Engineer: The target is a DUF1488 family protein from Lichenibacterium, possibly just one domain of it, and the binder is a nanobody.

Target sequence: MRLTATDLPAVIDPFGLHFTMESRQGPVRCHVFREAVDELEESHARNAAEMLRRFTVHRKRLERVADRMYGAGHTTPWINVEDLLLGVSPDAWDYD

Starting nanobody: QVQLQESGGGLVQTGGSLRLSCKASGRTSSIDMMAWSRQAPGKQREFVASIVIGDGYTYYSGSVKGRFTVSRDNAKETVYLQMNDLKPEDSAVYYCAALVRSPSPGPRQYEEYWGRGTQVTVSS

Predicted starting complex, target first:
Amino acid sequence: MRLTATDLPAVIDPFGLHFTMESRQGPVRCHVFREAVDELEESHARNAAEMLRRFTVHRKRLERVADRMYGAGHTTPWINVEDLLLGVSPDAWDYD
Amino acid sequence: QVQLQESGGGLVQTGGSLRLSCKASGRTSSIDMMAWSRQAPGKQREFVASIVIGDGYTYYSGSVKGRFTVSRDNAKETVYLQMNDLKPEDSAVYYCAALVRSPSPGPRQYEEYWGRGTQVTVSS
């Protein structure tokens, strides 16, 4: 595992949320797009409080996805729906 | 590089309307999303609305849903925030933000750009 968890809370931003993990080279900011937050529970997260609640419940899953992406060369992981669902090539980039 | 310029702020009475604009310049074809955030004095900056530039899909905070509408022009270089039924608690500096995708073929990376903000003041 190249990233390790922190105790830091997630932060809501205009495009979703972000959280911090640690690497041997220092802290790494990891991002989760809004549609990926929706995918965690297959429904629209209505507000910031709901997004943060989902982060808390699904934190370990998001940390595993971020670690996988970091190992694949993402210096700052930006987690989309396909990254959560596995089976999408890191070489196939998508807005959605 | 992307530069963002907000306009359309001002003073309005409770129940009134304003329309904000944010014009992007520079590497505008690489913009994936644009968004509006706001910050009232003594408060944290908070999300208001966003739009996926390519397909026009929109997101809203619960506090503005049904009253505010984000949209884009045909050139996809300007986004708007139509604000209706304004309340004193909507008073804030409104900031435009853009999420710009770095070129392929490496792993996806993004940069965030922010405008300078435009003041909206809603009087009682």
């Amino acid at each position: 595992m190249r990233l390790t968890a922190t105790d830091l809370p997630a932060v809501i931003d205009p495009f979703g949320l972000h959280f911090t993990m640690e690497s041997r080279q220092g802290p790494v900011r990891c991002h989760v797009f809004r549609e990926a937050v929706d995918e965690l529970e297959e429904s629209h997260a209505r507000n910031a409080a709901e997004m943060l609640r989902r982060f808390t419940v699904h934190r370990k899953r998001l940390e595993r996805v971020a670690d996988r992406m970091y190992g694949a060369g993402h210096t700052t992981p930006w987690i989309n729906v396909e990254d959560l669902l596995l089976g999408v090539s890191p070489d196939a980039w998508d807005y959605d | 590089q992307v530069q963002l310029q907000e306009s359309g702020g001002g003073l309005v009475q409770t129940g009134g309307s304003l329309r904000l604009s944010c014009k992007a310049s520079g590497r505008t074809s690489s913009i994936d999303m644009m968004a509006w955030s706001r910050q009232a004095p003594g408060k944290q900056r908070e999300f208001v609305a966003s739009i996926v530039i390519g397909d026009g899909y929109t997101y809203y905070s619960g506090s503005v849903k049904g009253r505010f509408t984000v949209s884009r022009d045909n050139a996809k270089e300007t986004v708007y925030l139509q604000m209706n039924d304004l309340k004193p608690e909507d008073s804030a500096v409104y900031y435009c933000a853009a999420l710009v995708r770095s070129p392929s073929p490496g792993p996806r990376q993004y940069e965030e750009y922010w405008g300078r903000g435009t003041q909206v003041t809603v009087s009682s």

Where is the site?

Analyst: It spans the target's loop residues Pro14 and Phe15, Phe33 on a strand, the helical Arg34 and Asp83, and a loop running from Gly73 through Trp78. Numbering is sequential along each chain, with no antibody scheme. The structures are computed, and every effect on binding is an estimate that no experiment has checked.

Engineer: I'll compare each mutant with the parent, meaning the best design so far. Substituted residues are the binder's, and their partners are the target's.

In CDR3, Arg108 forms a salt bridge with Asp83 and hydrogen-bonds to the Trp78 backbone, while Gln109 hydrogen-bonds to Thr76. Would arginine 108 to lysine with glutamine 109 to arginine be worth keeping?

Analyst: No, predicted binding declines sharply. Lys108 only grazes His74 and Asn80, and Arg109 only grazes Thr75. Losing those polar links probably explains it, though either substitution could be responsible.

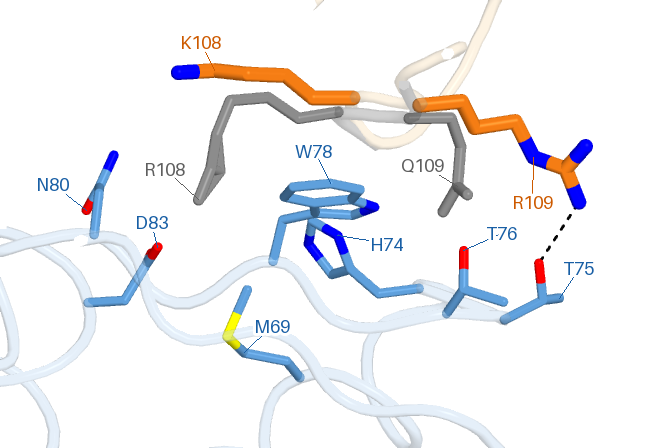
Arginine 108 to lysine and glutamine 109 to arginine near the target's Thr76, Trp78 and Asp83, with old side chains gray, new ones orange and target residues blue. In every panel, a dashed line is a polar contact in that particular model; the text counts only contacts that most of the models share.

Engineer: Glu112 in CDR3 brushes Phe15, His31 and Trp78. Does glutamate 112 to isoleucine improve recognition?

Analyst: Yes, predicted recognition improves, and this mutant becomes the parent. Ile112 packs against Phe15 and Trp78, and the binder's Ala97 gains contact with Pro14. A hydrocarbon side chain likely suits those rings better than a carboxylate, which is costly to take out of water.

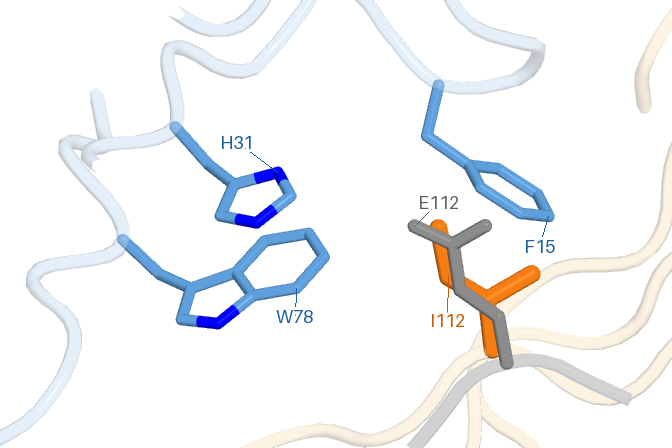
Glutamate 112 to isoleucine beside Phe15, His31 and Trp78.

Engineer: Tyr59 in CDR2 rests against Arg34 and Glu35, hydrogen-bonding to the latter. Leu99 in CDR3 lies against Phe15, Phe33 and Trp78. Assume tyrosine 59 to phenylalanine and leucine 99 to glutamine. Is binding predicted to drop?

Analyst: Yes, steeply, and no reliable binding arrangement emerges. Removing a hydroxyl and putting a polar amide among aromatic rings could both contribute.

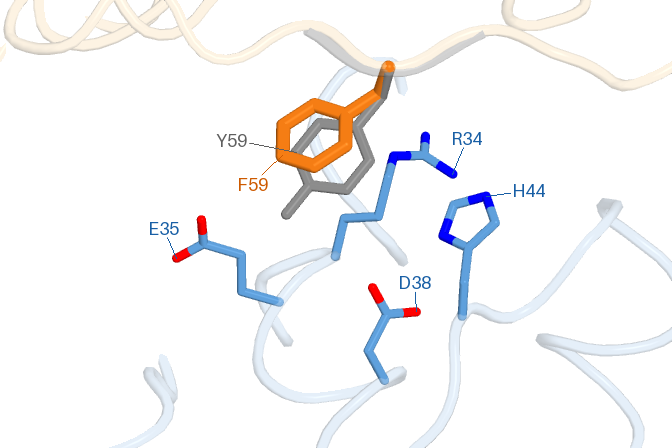
Tyrosine 59 to phenylalanine, overlaid on the parent's pose near Arg34 and Glu35.

Engineer: Pro107 in CDR3 sits against Gly73 and His74. Is proline 107 to alanine, together with tyrosine 59 to glycine, an upgrade?

Analyst: No, a large predicted downgrade, with the placement left uncertain. Both substitutions remove packing surface and may loosen the backbone, but their effects can't be separated.

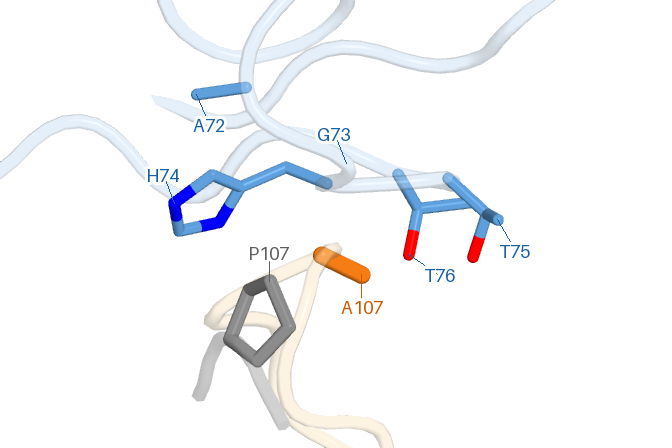
Proline 107 to alanine, overlaid on the parent's pose near Gly73 and His74.

Engineer: Arg108 now leans on His74 as well as bonding to Trp78 and Asp83. If arginine 108 to tyrosine were adopted, would it be worth keeping?

Analyst: No, modelled binding declines greatly. Tyr108 keeps the His74 contact and the Trp78 backbone bond, and adds a hydrogen bond to Asn80. The salt bridge is gone, however, which suggests that pairing with Asp83 matters.

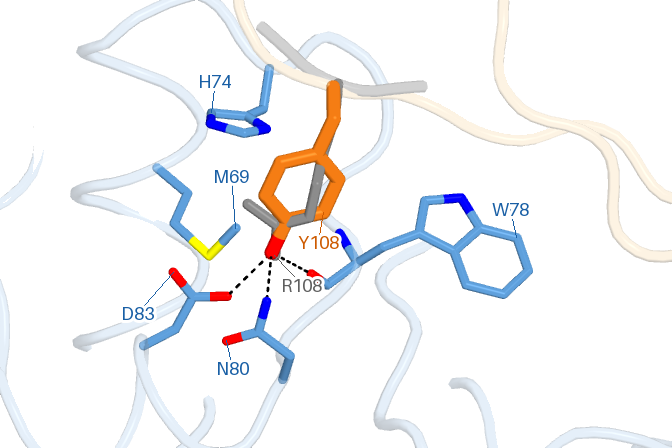
Arginine 108 to tyrosine among His74, Trp78, Asn80 and Asp83.

Engineer: Ala98 in CDR3 only skims Phe15. Does alanine 98 to arginine give better recognition?

Analyst: No, computed recognition is far worse. Arg98 still only skims Phe15, and the binder's Gln109 loses its bond to Thr76. The bulky side chain may disturb the base of CDR3.

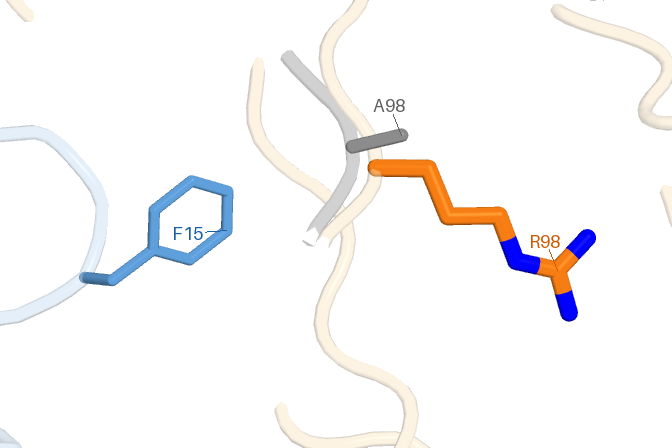
Alanine 98 to arginine near Phe15.

Engineer: Ser50 in CDR2 lightly touches Pro14. With serine 50 to aspartate, is binding predicted to drop?

Analyst: Yes, by a lot, and the nanobody finds no convincing position. A partly buried charge beside the nonpolar proline is one possible cause.

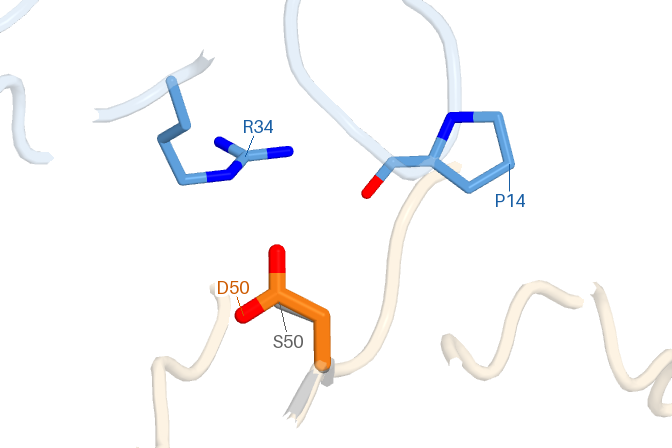
Serine 50 to aspartate, overlaid on the parent's pose near Pro14 and Arg34.

Engineer: Ile112 nestles against Phe15 and Trp78. Is isoleucine 112 to tyrosine an upgrade?

Analyst: No, a predicted downgrade. Tyr112 keeps both partners and also reaches Asp13, Pro14 and His31. Touching more isn't necessarily fitting better, and the larger ring may crowd this spot.

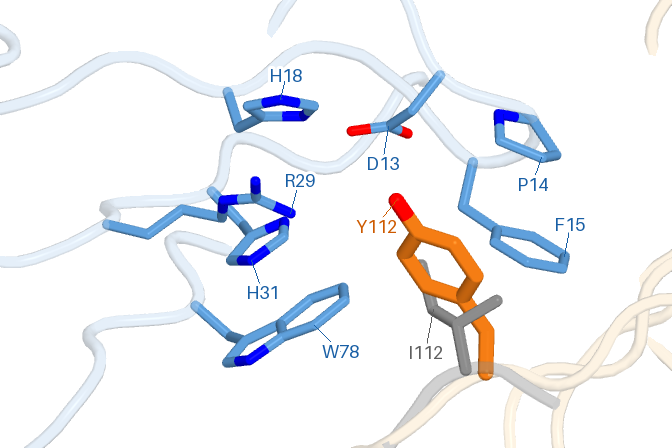
Isoleucine 112 to tyrosine among Asp13, Pro14, Phe15, His31 and Trp78.

Engineer: Tyr57 in CDR2 has no consistent partner. Would tyrosine 57 to aspartate be worth adopting?

Analyst: No, expected binding declines sharply. Asp57 has no lasting partner either, and the binder's Gln109 lets go of Thr76. Repulsion from the target's Glu35 is conceivable, but the contacts don't explain a loss this large.

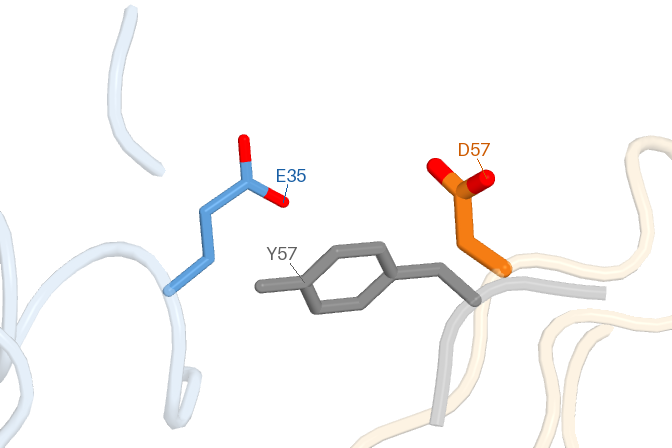
Tyrosine 57 to aspartate, shown with Glu35.

Engineer: Tyr110 in CDR3 lies against Phe33 and Trp78. Does tyrosine 110 to leucine, combined with isoleucine 112 to tyrosine, improve recognition?

Analyst: No, predicted recognition worsens. Leu110 keeps Trp78 but loses Phe33, while Tyr112 spreads to Asp13 and Pro14. The binder's Phe47 also loses Pro14, and Gln109 loses Thr76. Tyr112 is unfavorable alone, so leucine's share is unclear.

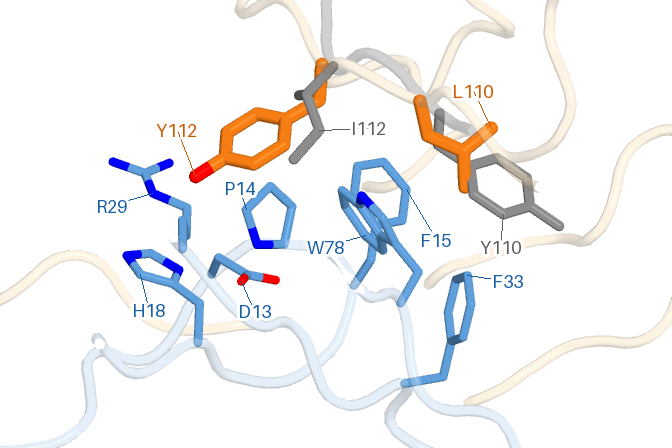
Tyrosine 110 to leucine and isoleucine 112 to tyrosine near Phe15, Phe33 and Trp78.

Engineer: Tyr59 hydrogen-bonds to Glu35, and Gln109 to Thr76. Assume tyrosine 59 to phenylalanine and glutamine 109 to glutamate. Is binding predicted to drop?

Analyst: Yes, it is. Glu109 packs against His74 and Thr75, hydrogen-bonding to the Thr75 side chain and the backbone of Thr75 and Thr76. Phe59 still touches Glu35 but loses the hydrogen bond and its contact with Arg34, which may outweigh those gains.

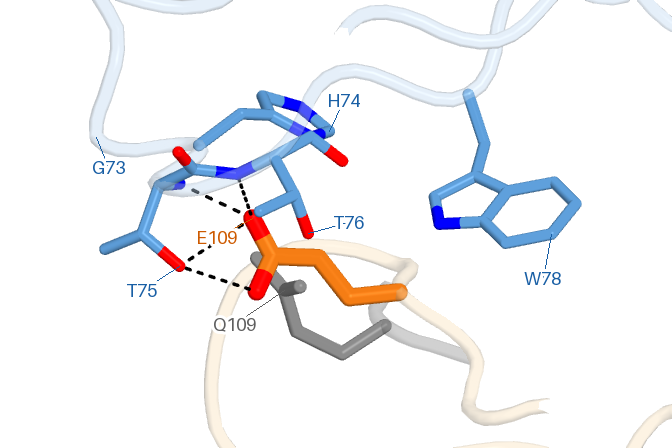
Glutamine 109 to glutamate beside His74, Thr75 and Thr76.

Engineer: Is tyrosine 59 to threonine, alone at that contact with Arg34 and Glu35, an upgrade?

Analyst: No, a large predicted downgrade. The nanobody shifts, bringing Thr59 against Phe33 and into a hydrogen bond with Asn80. The binder's Phe47 loses Pro14, and Gln109 loses Thr76. Threonine seems too short to stand in for tyrosine despite its hydroxyl.

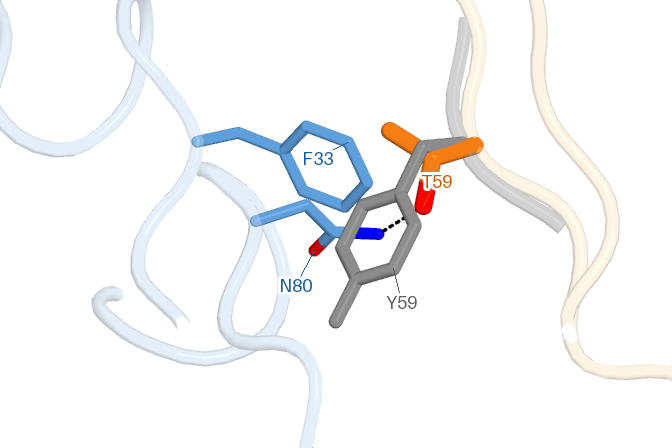
Tyrosine 59 to threonine near Phe33 and Asn80, with the parent overlaid on the mutant's pose.

Engineer: Back at Tyr110, against Phe33 and Trp78, would tyrosine 110 to tryptophan be worth keeping?

Analyst: No, predicted binding declines severely, with no trustworthy arrangement of the complex. The double ring may be too bulky for the space.

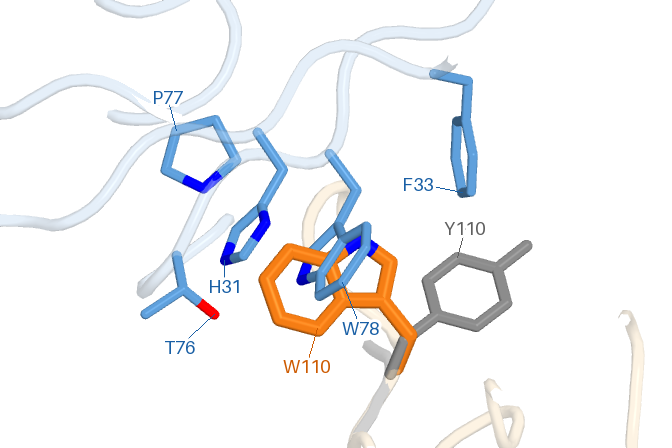
Tyrosine 110 to tryptophan, overlaid on the parent's pose near Phe33 and Trp78.

Engineer: Does isoleucine 112 to serine, at the contact with Phe15 and Trp78, improve recognition?

Analyst: No, modelled recognition worsens. Ser112 just brushes Phe15, and the binder's Ala97 loses Pro14. Taken with glutamate and tyrosine, this suggests the position prefers a medium-sized nonpolar side chain.

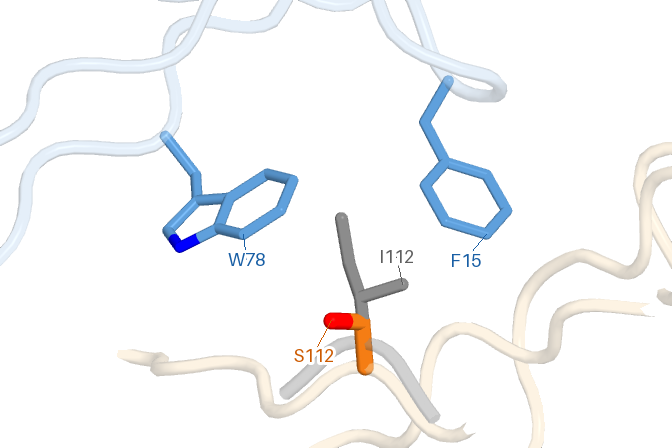
Isoleucine 112 to serine beside Phe15 and Trp78.

Engineer: Ala35 in CDR1 touches Phe15, and Tyr110 touches Phe33 and Trp78. With alanine 35 to proline and tyrosine 110 to valine, is binding predicted to drop?

Analyst: Yes, it's expected to fall. The nanobody docks differently, with Pro35 still on Phe15 but Val110 against His18 and Arg29. Either proline's backbone constraint or the missing aromatic ring could drive the move.

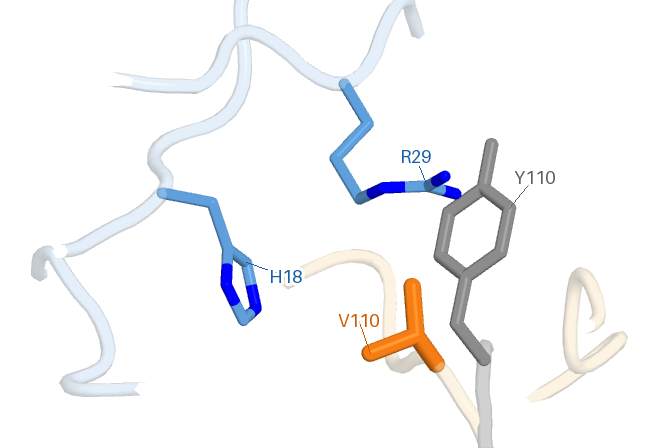
Tyrosine 110 to valine near His18 and Arg29, with the parent overlaid on the mutant's pose.

Engineer: Met33 in CDR1 rests on Phe15, while Ser102 in CDR3 has no regular partner. Is methionine 33 to arginine with serine 102 to arginine an upgrade?

Analyst: Yes, a predicted upgrade, and both substitutions enter the parent. Arg33 packs against the target's Phe15 and Phe33 and forms a salt bridge with Glu35. Its long stem can lie along rings while its charged tip meets the acid. That plausibly explains the gain, since Arg102 makes no lasting contact, but neither is assessed alone.

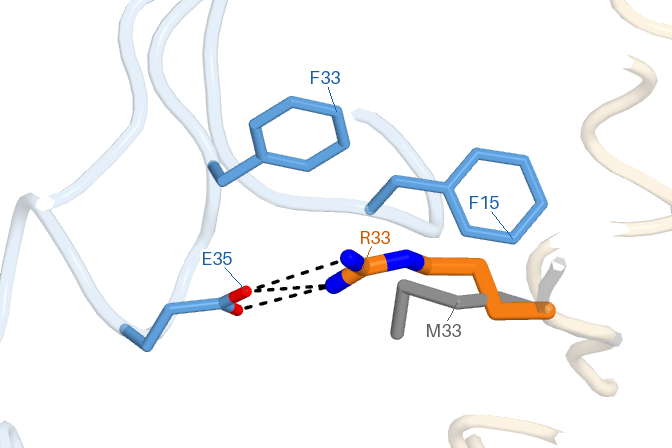
Methionine 33 to arginine beside the target's Phe15, Phe33 and Glu35.

Engineer: In this parent, Gln109 hydrogen-bonds to Thr75, and Pro105 in CDR3 has no stable contact. Would proline 105 to threonine with glutamine 109 to glutamate be worth keeping?

Analyst: Not especially; predicted binding barely changes, so the parent stays. Glu109 again packs and hydrogen-bonds along His74 to Thr76, while Thr105 finds no partner. The added bonds may gain little, or losing proline's rigidity may offset them.

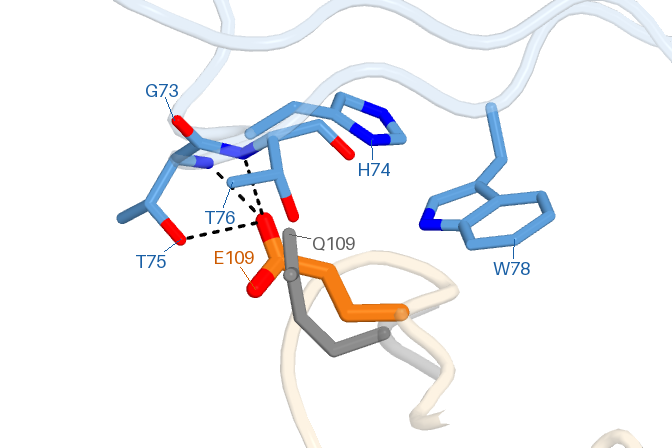
Glutamine 109 to glutamate near His74, Thr75, Thr76 and Trp78.

Engineer: Arg108 still engages His74, Trp78 and Asp83. Does arginine 108 to histidine improve recognition?

Analyst: No, computed recognition worsens. His108 packs against His74 and makes a backbone hydrogen bond with it, but loses Trp78 and Asp83. Shorter and mostly neutral, it presumably can't replace the salt bridge.

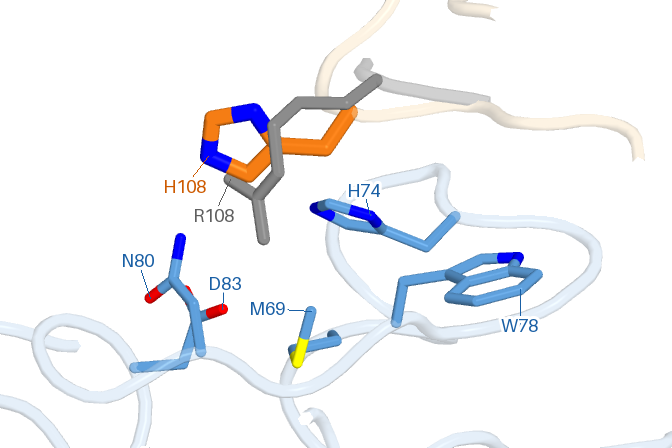
Arginine 108 to histidine near His74, Trp78 and Asp83.

Engineer: Gln109 bonds to Thr75, and Glu111 in CDR3 has no persistent contact. Assume glutamine 109 to glutamate and glutamate 111 to aspartate. Is binding predicted to drop?

Analyst: No, it's predicted to rise, and both are kept. Glu109 repeats its hydrogen bonds to Thr75 and Thr76 and now packs against His74, Thr75, Thr76 and Trp78, although the binder's Pro107 loses Gly73. A carboxylate suits backbone amides and threonine hydroxyls. Still, Glu109's other pairings bring no gain, so Asp111 may help indirectly despite having no steady partner.

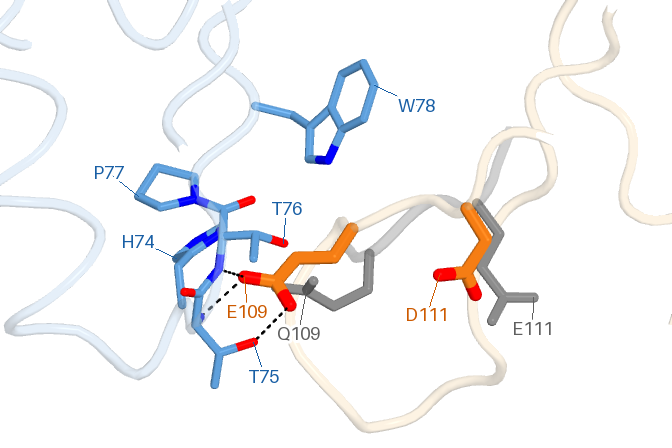
Glutamine 109 to glutamate and glutamate 111 to aspartate beside the loop from His74 to Trp78.

Engineer: Which design comes out best overall?

Analyst: That last mutant, carrying Arg33, Arg102, Glu109, Asp111 and Ile112. It is predicted to bind far better than the starting nanobody, with a confidently modelled interface.

Final sequence: QVQLQESGGGLVQTGGSLRLSCKASGRTSSIDRMAWSRQAPGKQREFVASIVIGDGYTYYSGSVKGRFTVSRDNAKETVYLQMNDLKPEDSAVYYCAALVRRPSPGPREYDIYWGRGTQVTVSS

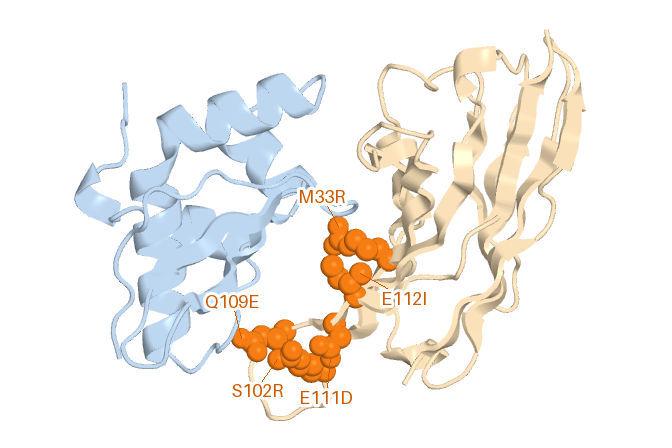
The whole final complex, with the target pale blue, the binder pale orange and side chains that differ from the start as orange spheres.

Engineer: So what does this target want from a binder?

Analyst: The predictions favor nonpolar packing over the target's Pro14, Phe15, Phe33 and Trp78. The binder supplies it through Leu99, Tyr110 and a medium-sized Ile112, supported by small Ala35 and Ala97 and the framework's Phe47 and Trp114.

Around that patch, they favor the binder's Arg108 paired with Asp83, its Pro107 against His74, and its Tyr59 against Arg34, although that tyrosine ends up beside His44 without its Glu35 bond. They also favor Arg33 reaching the target's Glu35 and Glu109 bonding to the Thr75 loop, though each improves the design only alongside another substitution.

They argue against replacing the binder's Arg108 or Tyr59, enlarging 110 to tryptophan, making 112 polar or bulky, or placing aspartate at 50 or 57 or arginine at 98. Extra contacts alone don't guarantee better predicted binding.